Student: The signature residue of this site is a histidine, the residue that Hpt domains use to relay a phosphoryl group. Our target is an Hpt domain-containing protein from Pseudomonadota.

Its sequence: MSDNIEHLDLSALAELKEVMEEEFDILLETFLHDSAERVIQIKEAMKAQDAEALSRAAHSFKGSCTNIGVPILAKLCMEAEQKGKQNDLEGIEELVGSIEQSFTQVTQLLKEHLS

The starting minibinder: ESFLEWLIRNFPGYRYIIIRGYRMYKRLLDSGMSKEEAMEKAKELAKELAEEFADEDEDEDLAELLN

This is the structural model for those sequences.
């Protein structure tokens, strides 16, 4: 089904394409726009050492990633959510860096699907 | 904001709800219903489905949205 299951779940994306038809591009554009805001919120929560804000932003981002079918980013967001819930921000800078890298990859791959 | 954008923003992580809500919306539009009425009815379905899932142990945000 997919050569690149690590970053995109192409079966999940195909289901959305089938259901949403002409509005599928709006779905992807909305995801990318909202996700950029979530990354900012996560970074700000990290800088503020605000575990609750981190957990809330990561939870929302995880949900969006699950909607679209981006499993690696969803898993990283789940890890950040758990750290926030446990009020344990040890290693959070490395995790946030991984989230940023994964989001950059996802953005590029999804934009290739839009063009 | 389109109805699809509303669904995604309000039900993050609940693909089943998003898909069911969107399908109902399109079906109602295809039957000749106004955009406003179709959207209102499809939102009602999405919220009803969310209530069914709100009591699951992983769903704090969904429960908050419903209140």
């Amino acid at each position: 089904m997919s050569d690149n299951i690590e970053h995109l779940d192409l079966s999940a994306l195909a289901e959305l394409k089938e259901v949403m038809e002409e509005e599928f591009d709006i779905l992807l554009e909305t995801f990318l726009h909202d996700s950029a805001e979530r990354v900012i919120q996560i970074k700000e929560a990290m800088k503020a050492q605000d575990a609750e804000a981190l957990s809330r932003a990561a939870h929302s981002f995880k949900g969006s990633c699950t909607n679209i079918g981006v499993p690696i980013l969803a898993k990283l967001c789940m890890e950040a959510e758990q750290k926030g819930k446990q009020n344990d921000l040890e290693g959070i800078e490395e995790l946030v860096g991984s989230i940023e890298q994964s989001f950059t990859q996802v953005t590029q791959l999804l934009k290739e699907h839009l063009s | 904001e389109s109805f699809l954008e509303w669904l995604i923003r309000n039900f993050p992580g609940y693909r089943y709800i998003i898909i069911r809500g969107y399908r109902m919306y399109k079906r109602l539009l295809d039957s000749g219903m106004s955009k406003e009425e179709a959207m209102e009815k499809a939102k009602e379905l999405a919220k009803e489905l969310a209530e069914e899932f709100a009591d699951e142990d992983e769903d704090e945000d969904l429960a908050e949205l419903l209140n």

Tutor: Every structure and binding outcome here is computed, not measured. Each round mutates the best binder so far, the parent.

Student: Do asparagine in place of Arg15 and methionine in place of Ile19 give the target a stronger partner?

Tutor: No, a weaker one is predicted. Both sit in the binder's second helix, but neither design docks reliably, so contacts cannot explain it.

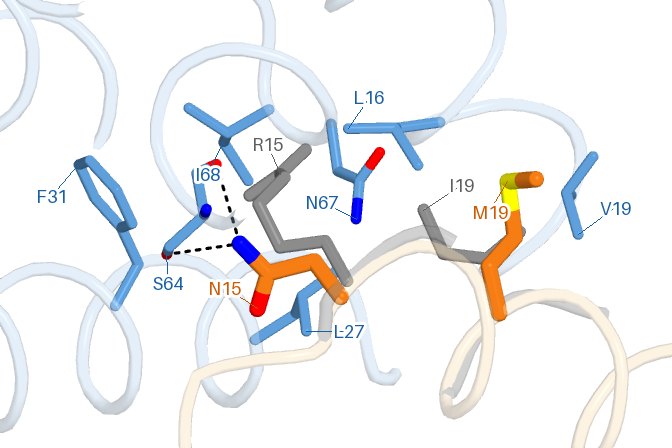
Asn15 and Met19 (orange) and the old side chains (gray) near target Leu16, Val19 and Asn67 (blue), with the parent overlaid on the new pose. Throughout, dashed lines are the polar contacts of just the one model drawn; some don't hold up in repeat predictions, and the text doesn't count them.

Student: Is binding preserved with asparagine in place of Gly13 and arginine in place of Glu58?

Tutor: Yes, predicted binding is essentially preserved. Both are loop mutations, and the binder's placement remains uncertain. The parent stays.

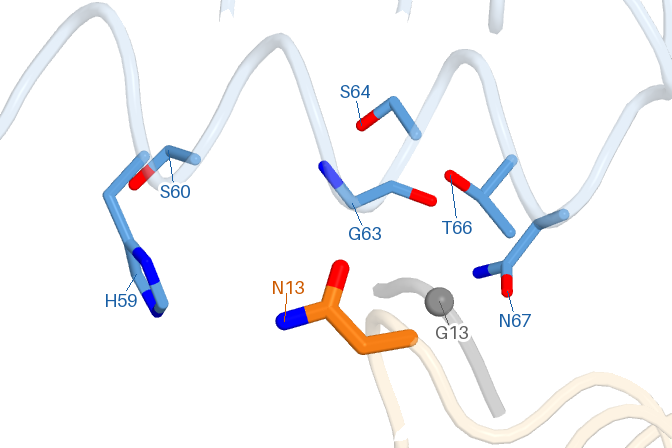
Asparagine in place of Gly13, near target His59, Gly63 and Asn67.

Student: Which way does binding go with leucine in place of both Ile8 and Phe11, alanine in place of Leu28 and glycine in place of Glu58?

Tutor: Nowhere; the prediction stays put. These mutations span the first two helices and two loops, yield no dependable pose and are dropped.

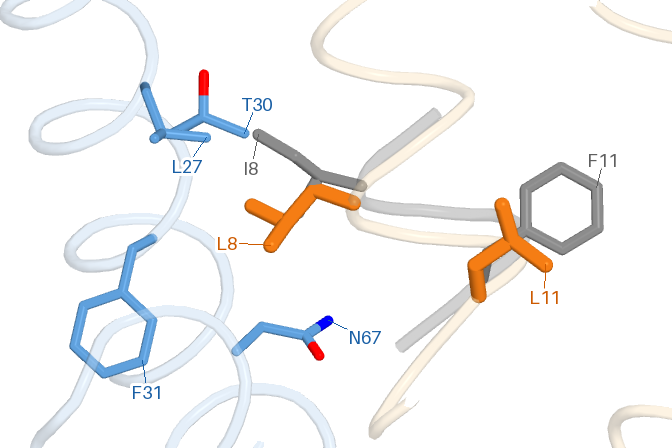
Leucines in place of Ile8 and Phe11, near target Leu27, Phe31 and Asn67.

Student: Would a variant with lysine in place of Asp30 outcompete the parent?

Tutor: Plausibly not; they look evenly matched in the prediction. This second-helix charge reversal leaves the docking unresolved and is not kept.

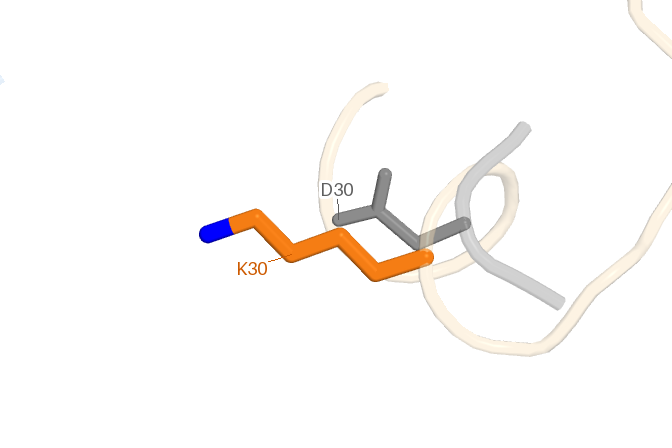
Lysine in place of Asp30, with no target residue close enough to draw.

Student: Does the target get a stronger partner with glutamate in place of Arg15, arginine in place of Ile19, threonine in place of Asp61 and methionine in place of Glu64?

Tutor: No, a weaker one, as modelled. Binder positions 15 and 19 change again, but with two fourth-helix mutations alongside and no trustworthy pose, the cause is unclear.

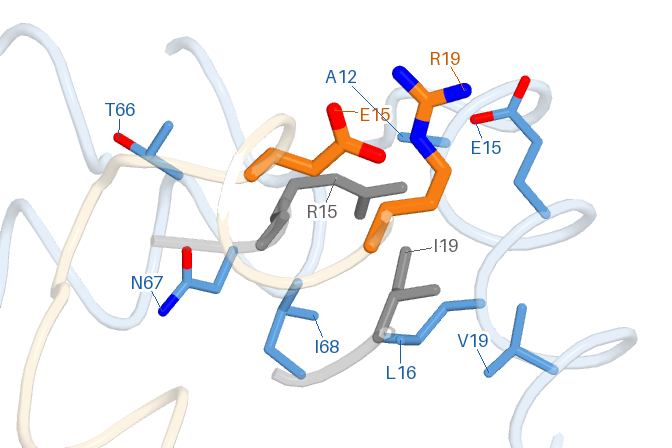
The new Glu15 and Arg19, near target Glu15, Val19 and Asn67.

Student: Is binding preserved with glutamate in place of Lys26?

Tutor: No, predicted binding is reduced. The acidic target may disfavor another negative charge on the second helix, though no reliable pose supports that inference.

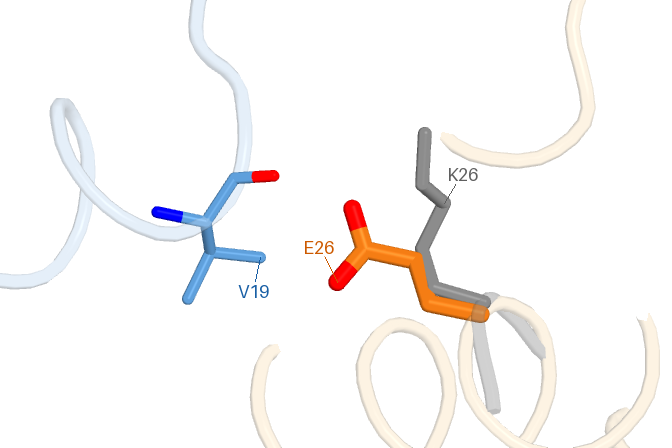
Glutamate in place of Lys26, near target Val19, with the parent overlaid on the new pose.

Student: In which direction does isoleucine in place of Ala63 push binding?

Tutor: Upward, in the prediction, and this becomes the parent. Ile63, in the fourth helix, has no lasting contact with the target. Its larger hydrophobic side chain might instead steady the binder's own fold.

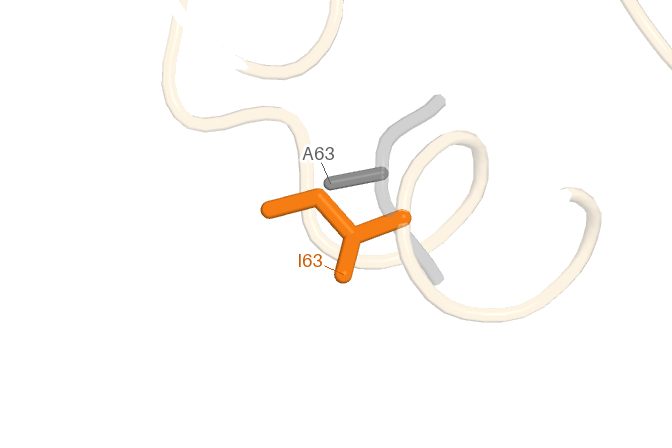
Isoleucine in place of Ala63, with no target residue within drawing range.

Student: Would a variant with leucine in place of Asp59 outcompete that parent?

Tutor: No, it is expected to lose. The binder's loop aspartate grazes target His59, whereas leucine makes no consistent contact. A hydrogen bond from binder Phe11's backbone to target Asn67 also disappears, suggesting effects beyond the mutated loop.

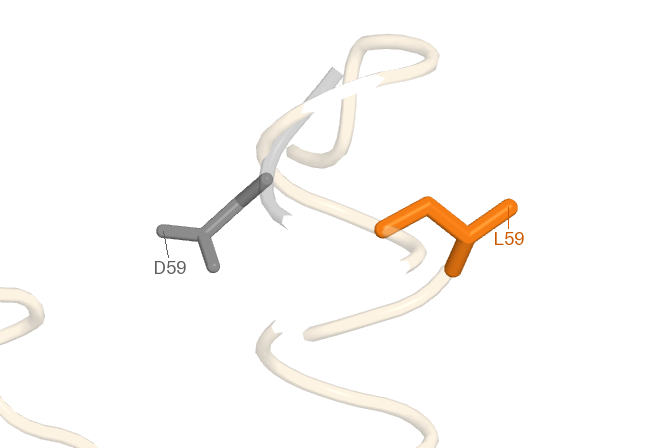
Leucine in place of Asp59, with the parent overlaid on the new pose and no target residue nearby.

Student: Does asparagine in place of Pro12 give the target a stronger partner?

Tutor: Yes, a far stronger one is predicted, and it is carried forward. In this loop, proline simply rests against target Gly63. Asparagine keeps that contact and hydrogen-bonds to target Asn67 and the backbone of Ser60 and Ser64. Its amide can both donate and accept hydrogen bonds, which probably suits the backbone exposed around a glycine. That apparently outweighs losing binder Ile8's packing on target Leu27, Arg9's salt bridge to target Asp34 and Phe11's bond to target Asn67.

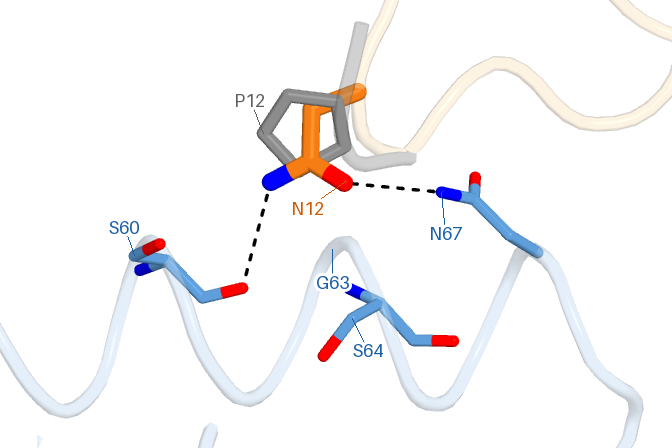
Asparagine in place of Pro12, beside target Ser60, Gly63, Ser64 and Asn67.

Student: Is binding preserved with leucine in place of both Ile8 and Ile19, lysine in place of Asp30 and tyrosine in place of Lys47?

Tutor: Preserved and improved, by prediction, so all four are kept. Binder Leu8 packs against target Leu27, which isoleucine only brushed. Lys30 gains a salt bridge to target Glu21, and Lys26 gains one to target Glu23. Leu19 retains target Glu15 and Val19 but loses Leu16, while Tyr47, in the third helix, stays off the interface. The charge pairing plausibly helps, but no mutation is isolated in this parent.

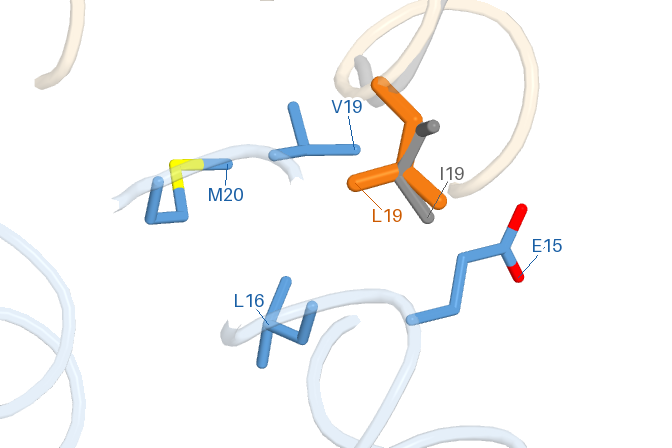
Leucine in place of Ile19, near target Glu15, Leu16, Val19 and Met20.

Student: In which direction do tyrosines in place of Gly13 and Arg23 push binding?

Tutor: Sharply downward, as computed. Binder Gly13 hydrogen-bonds through its backbone to target Gly63 and Asn67. Tyr13 instead reaches target Thr30, Phe31, Asp34, Ser64 and Ile68, but the pose shifts and binder Asn12 loses its hold on Gly63, Ser64 and Asn67. Tyr23 also gives up arginine's contact with target Val19. The ring at 13 may be too bulky for the loop's close approach, though either mutation could contribute.

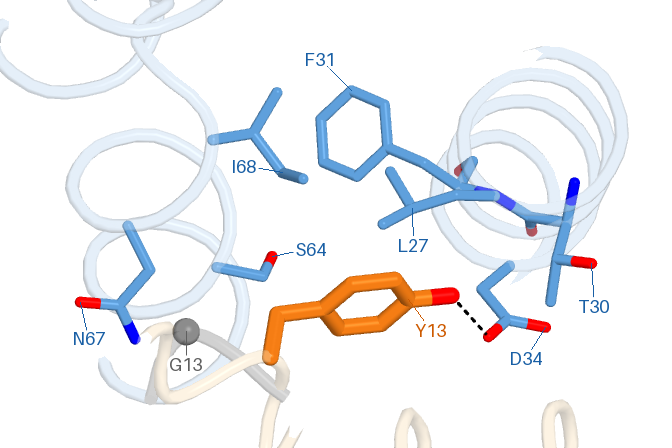
Tyrosine in place of Gly13, near target Phe31, Asp34 and Ile68, with the parent overlaid on the new pose.

Student: Would histidine in place of Tyr14 and methionine in place of Glu56 let a variant outcompete the parent?

Tutor: Yes, plausibly, according to the prediction, and it becomes the parent. His14 skims target Asn67 as tyrosine did, and neither residue at 56 engages the target, so these loop mutations may act indirectly. Elsewhere, binder Leu19 picks up target Leu16, and Glu58 pairs with target Lys85 while nearing the like-charged Glu81.

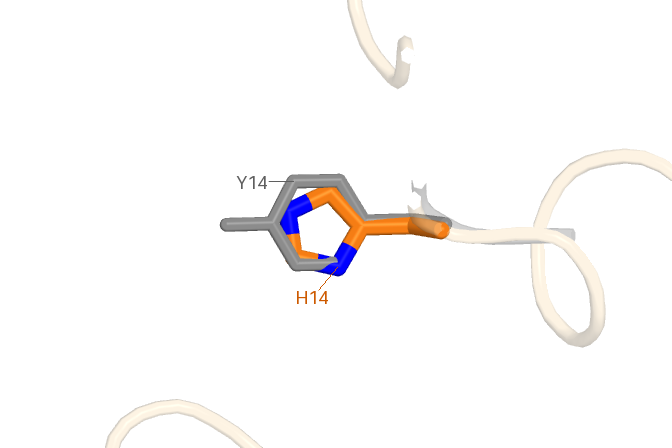
Histidine in place of Tyr14, with no target residue near enough to show.

Student: Does proline in place of Asn12 make a stronger partner in this parent?

Tutor: No, a far weaker one is predicted. Proline has no hydrogen bond donor and only grazes target Asn67. Binder Gly13 loses its bond to target Gly63, Arg15 its bond to target Ile68, and Ile18 its packing on target Asn67. Asn12 thus seems to position its neighbors too.

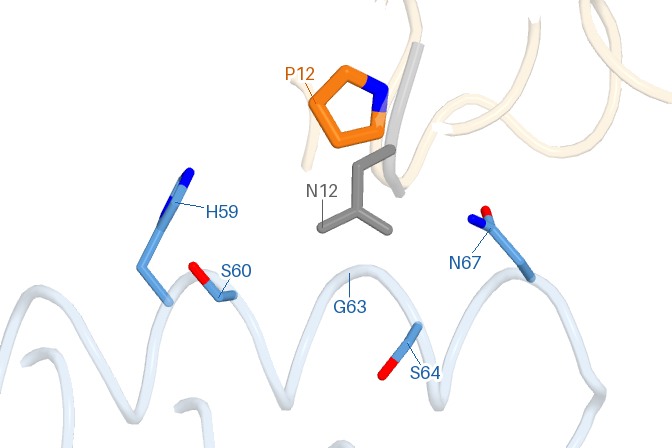
Proline in place of Asn12, beside target Ser60, Gly63 and Asn67.

Student: Is binding preserved with tryptophan in place of Leu4, lysine in place of Arg15, methionine in place of Leu19 and aspartate in place of Tyr22?

Tutor: No, predicted binding is greatly reduced, and no credible pose remains. In the parent, Arg15 hydrogen-bonds to the target backbone at Ala12, Asn67 and Ile68 and pairs with Glu15, a network lysine could hardly reproduce. Binder Leu4, Leu19 and Tyr22 together cover target Leu16, Val19 and Met20, and aspartate at 22 might repel target Glu23. Any of these changes could matter.

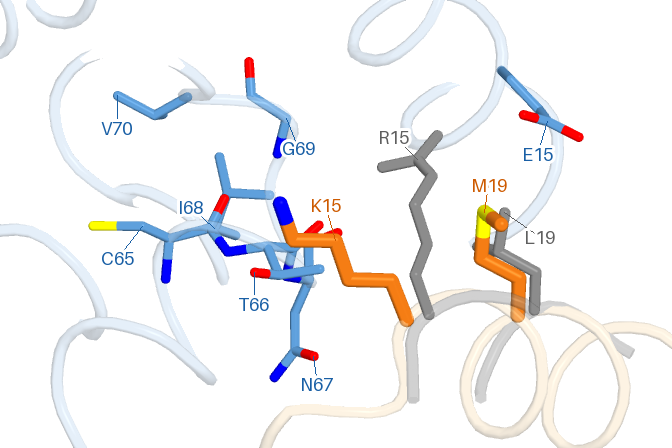
The new Lys15 and Met19, near target Glu15, Asn67 and Ile68, with the variant overlaid on the parent's pose.

Student: Which way do valine in place of Asn12 and glutamine in place of Glu58 push binding?

Tutor: Steeply downward, in the model. Valine still touches target Gly63, but its side chain cannot hydrogen-bond, and binder Gly13 and Arg15 again lose bonds to the target backbone. Gln58 sheds both the salt bridge to target Lys85 and the unfavorable approach to Glu81. A new bond from binder Asp61 to target His59 evidently fails to compensate.

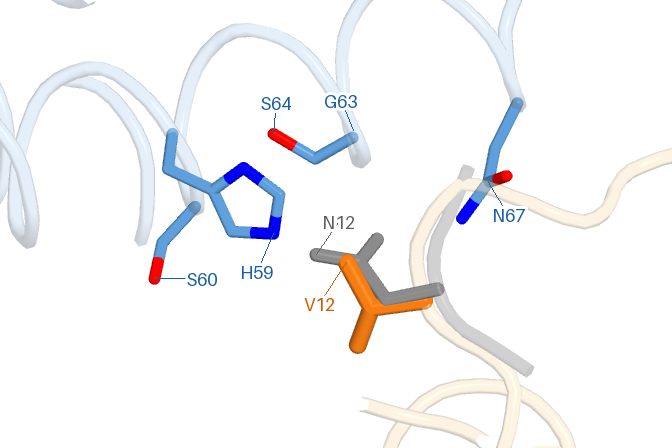
Valine in place of Asn12, beside target His59, Gly63 and Asn67.

Student: Would a variant with lysine in place of Tyr22 and alanine in place of Ser31 outcompete the parent?

Tutor: No, it is predicted to lose heavily. Lys22 still touches target Val19 and Met20 and trades tyrosine's hydrogen bond to Glu23 for a salt bridge. But despite some new contacts elsewhere, binder Lys26 loses its bridges to target Glu22 and Glu23, and Leu19 loses target Leu16. Position 31 stays off the interface, so I suspect the missing ring, or competition between the two lysines.

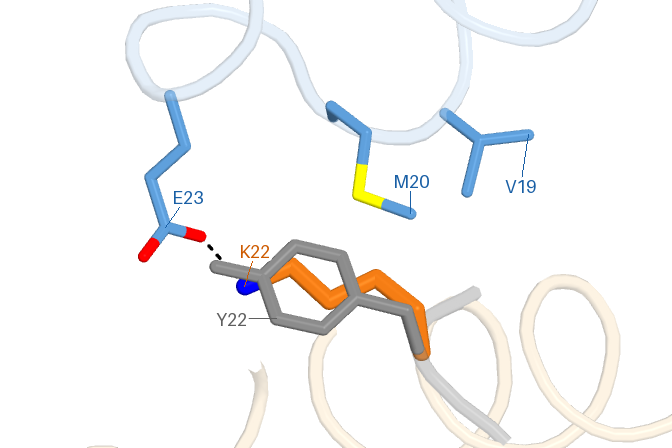
Lysine in place of Tyr22, beside target Val19, Met20 and Glu23.

Student: Do leucine in place of Asn12 and phenylalanine in place of Arg23 give the target a stronger partner?

Tutor: No, a much weaker one is expected, with no reliable docking. Leucine is close to asparagine in size but lacks its amide, and phenylalanine cannot replace arginine's salt bridge to target Glu18. Either loss may be responsible.

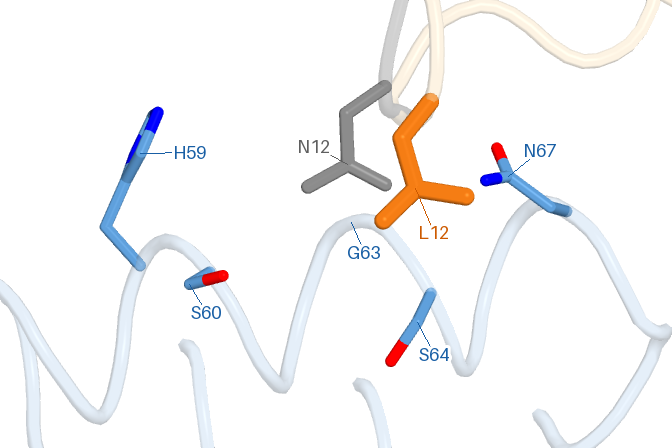
Leucine in place of Asn12, near target Ser60, Gly63 and Asn67, with the variant overlaid on the parent's pose.

Student: Is binding preserved with isoleucine in place of Leu19, alanine in place of Leu28, glutamate in place of Lys35 and phenylalanine in place of Leu65?

Tutor: No, computed binding is reduced. Binder Ile19 keeps target Glu15 and Leu16 but misses Val19, and Phe65 loses leucine's contact with target Thr66. Positions 28 and 35 remain off the interface. Contacts with target Ile68, Lys85 and Lys62 also go, suggesting a broader disturbance that cannot be pinned on one mutation.

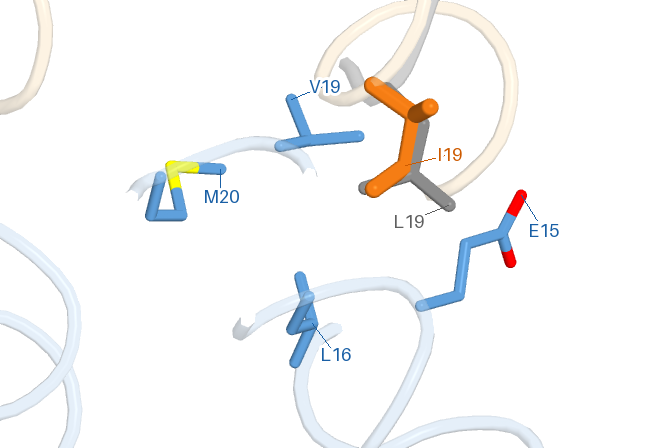
Isoleucine in place of Leu19, near target Glu15, Leu16 and Val19.

Student: Which design is best overall?

Tutor: The one carrying Leu8, Asn12, His14, Leu19, Lys30, Tyr47, Met56 and Ile63. It has a confidently modelled interface and is predicted to bind far better than the start.

Its sequence: ESFLEWLLRNFNGHRYIILRGYRMYKRLLKSGMSKEEAMEKAKELAYELAEEFADMDEDEDLIELLN

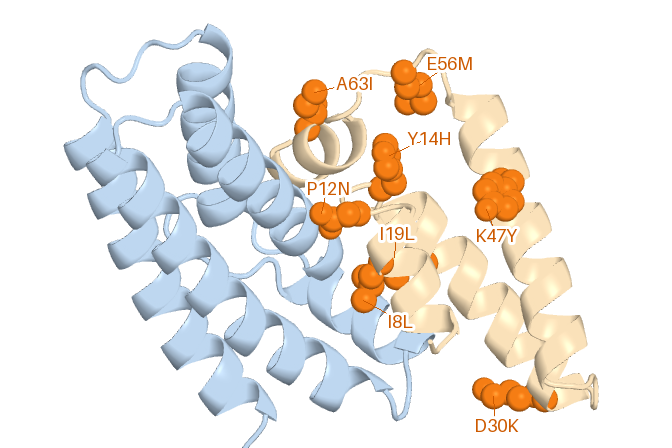
The whole complex, with the target pale blue, the binder pale orange and side chains that differ from the start as orange spheres.

Student: So what does this target want from a binder?

Tutor: Most clearly, the predictions favor asparagine at binder position 12, hydrogen-bonding around target Gly63 and Asn67, with a small Gly13 beside it and Arg15 reaching the target backbone.

Along the second helix, they favor hydrophobic Leu19 and aromatic Tyr22 over target Leu16, Val19 and Met20, with positive Arg23, Lys26 and Lys30 meeting target Glu18, Glu21, Glu22 and Glu23. On the other flank, binder Glu58 and Asp59 pair with target Lys85 and Lys62, while Leu62, Leu65 and Leu66 add packing. Isoleucine is favored at 63 even without direct contact.

They disfavor proline or aliphatic side chains at 12, an acid at 26 and leucine at 59. Less certainly, because those mutations come in groups, they also argue against bulk at 13, charge at 22, aromatic rings at 23 and replacing Arg15.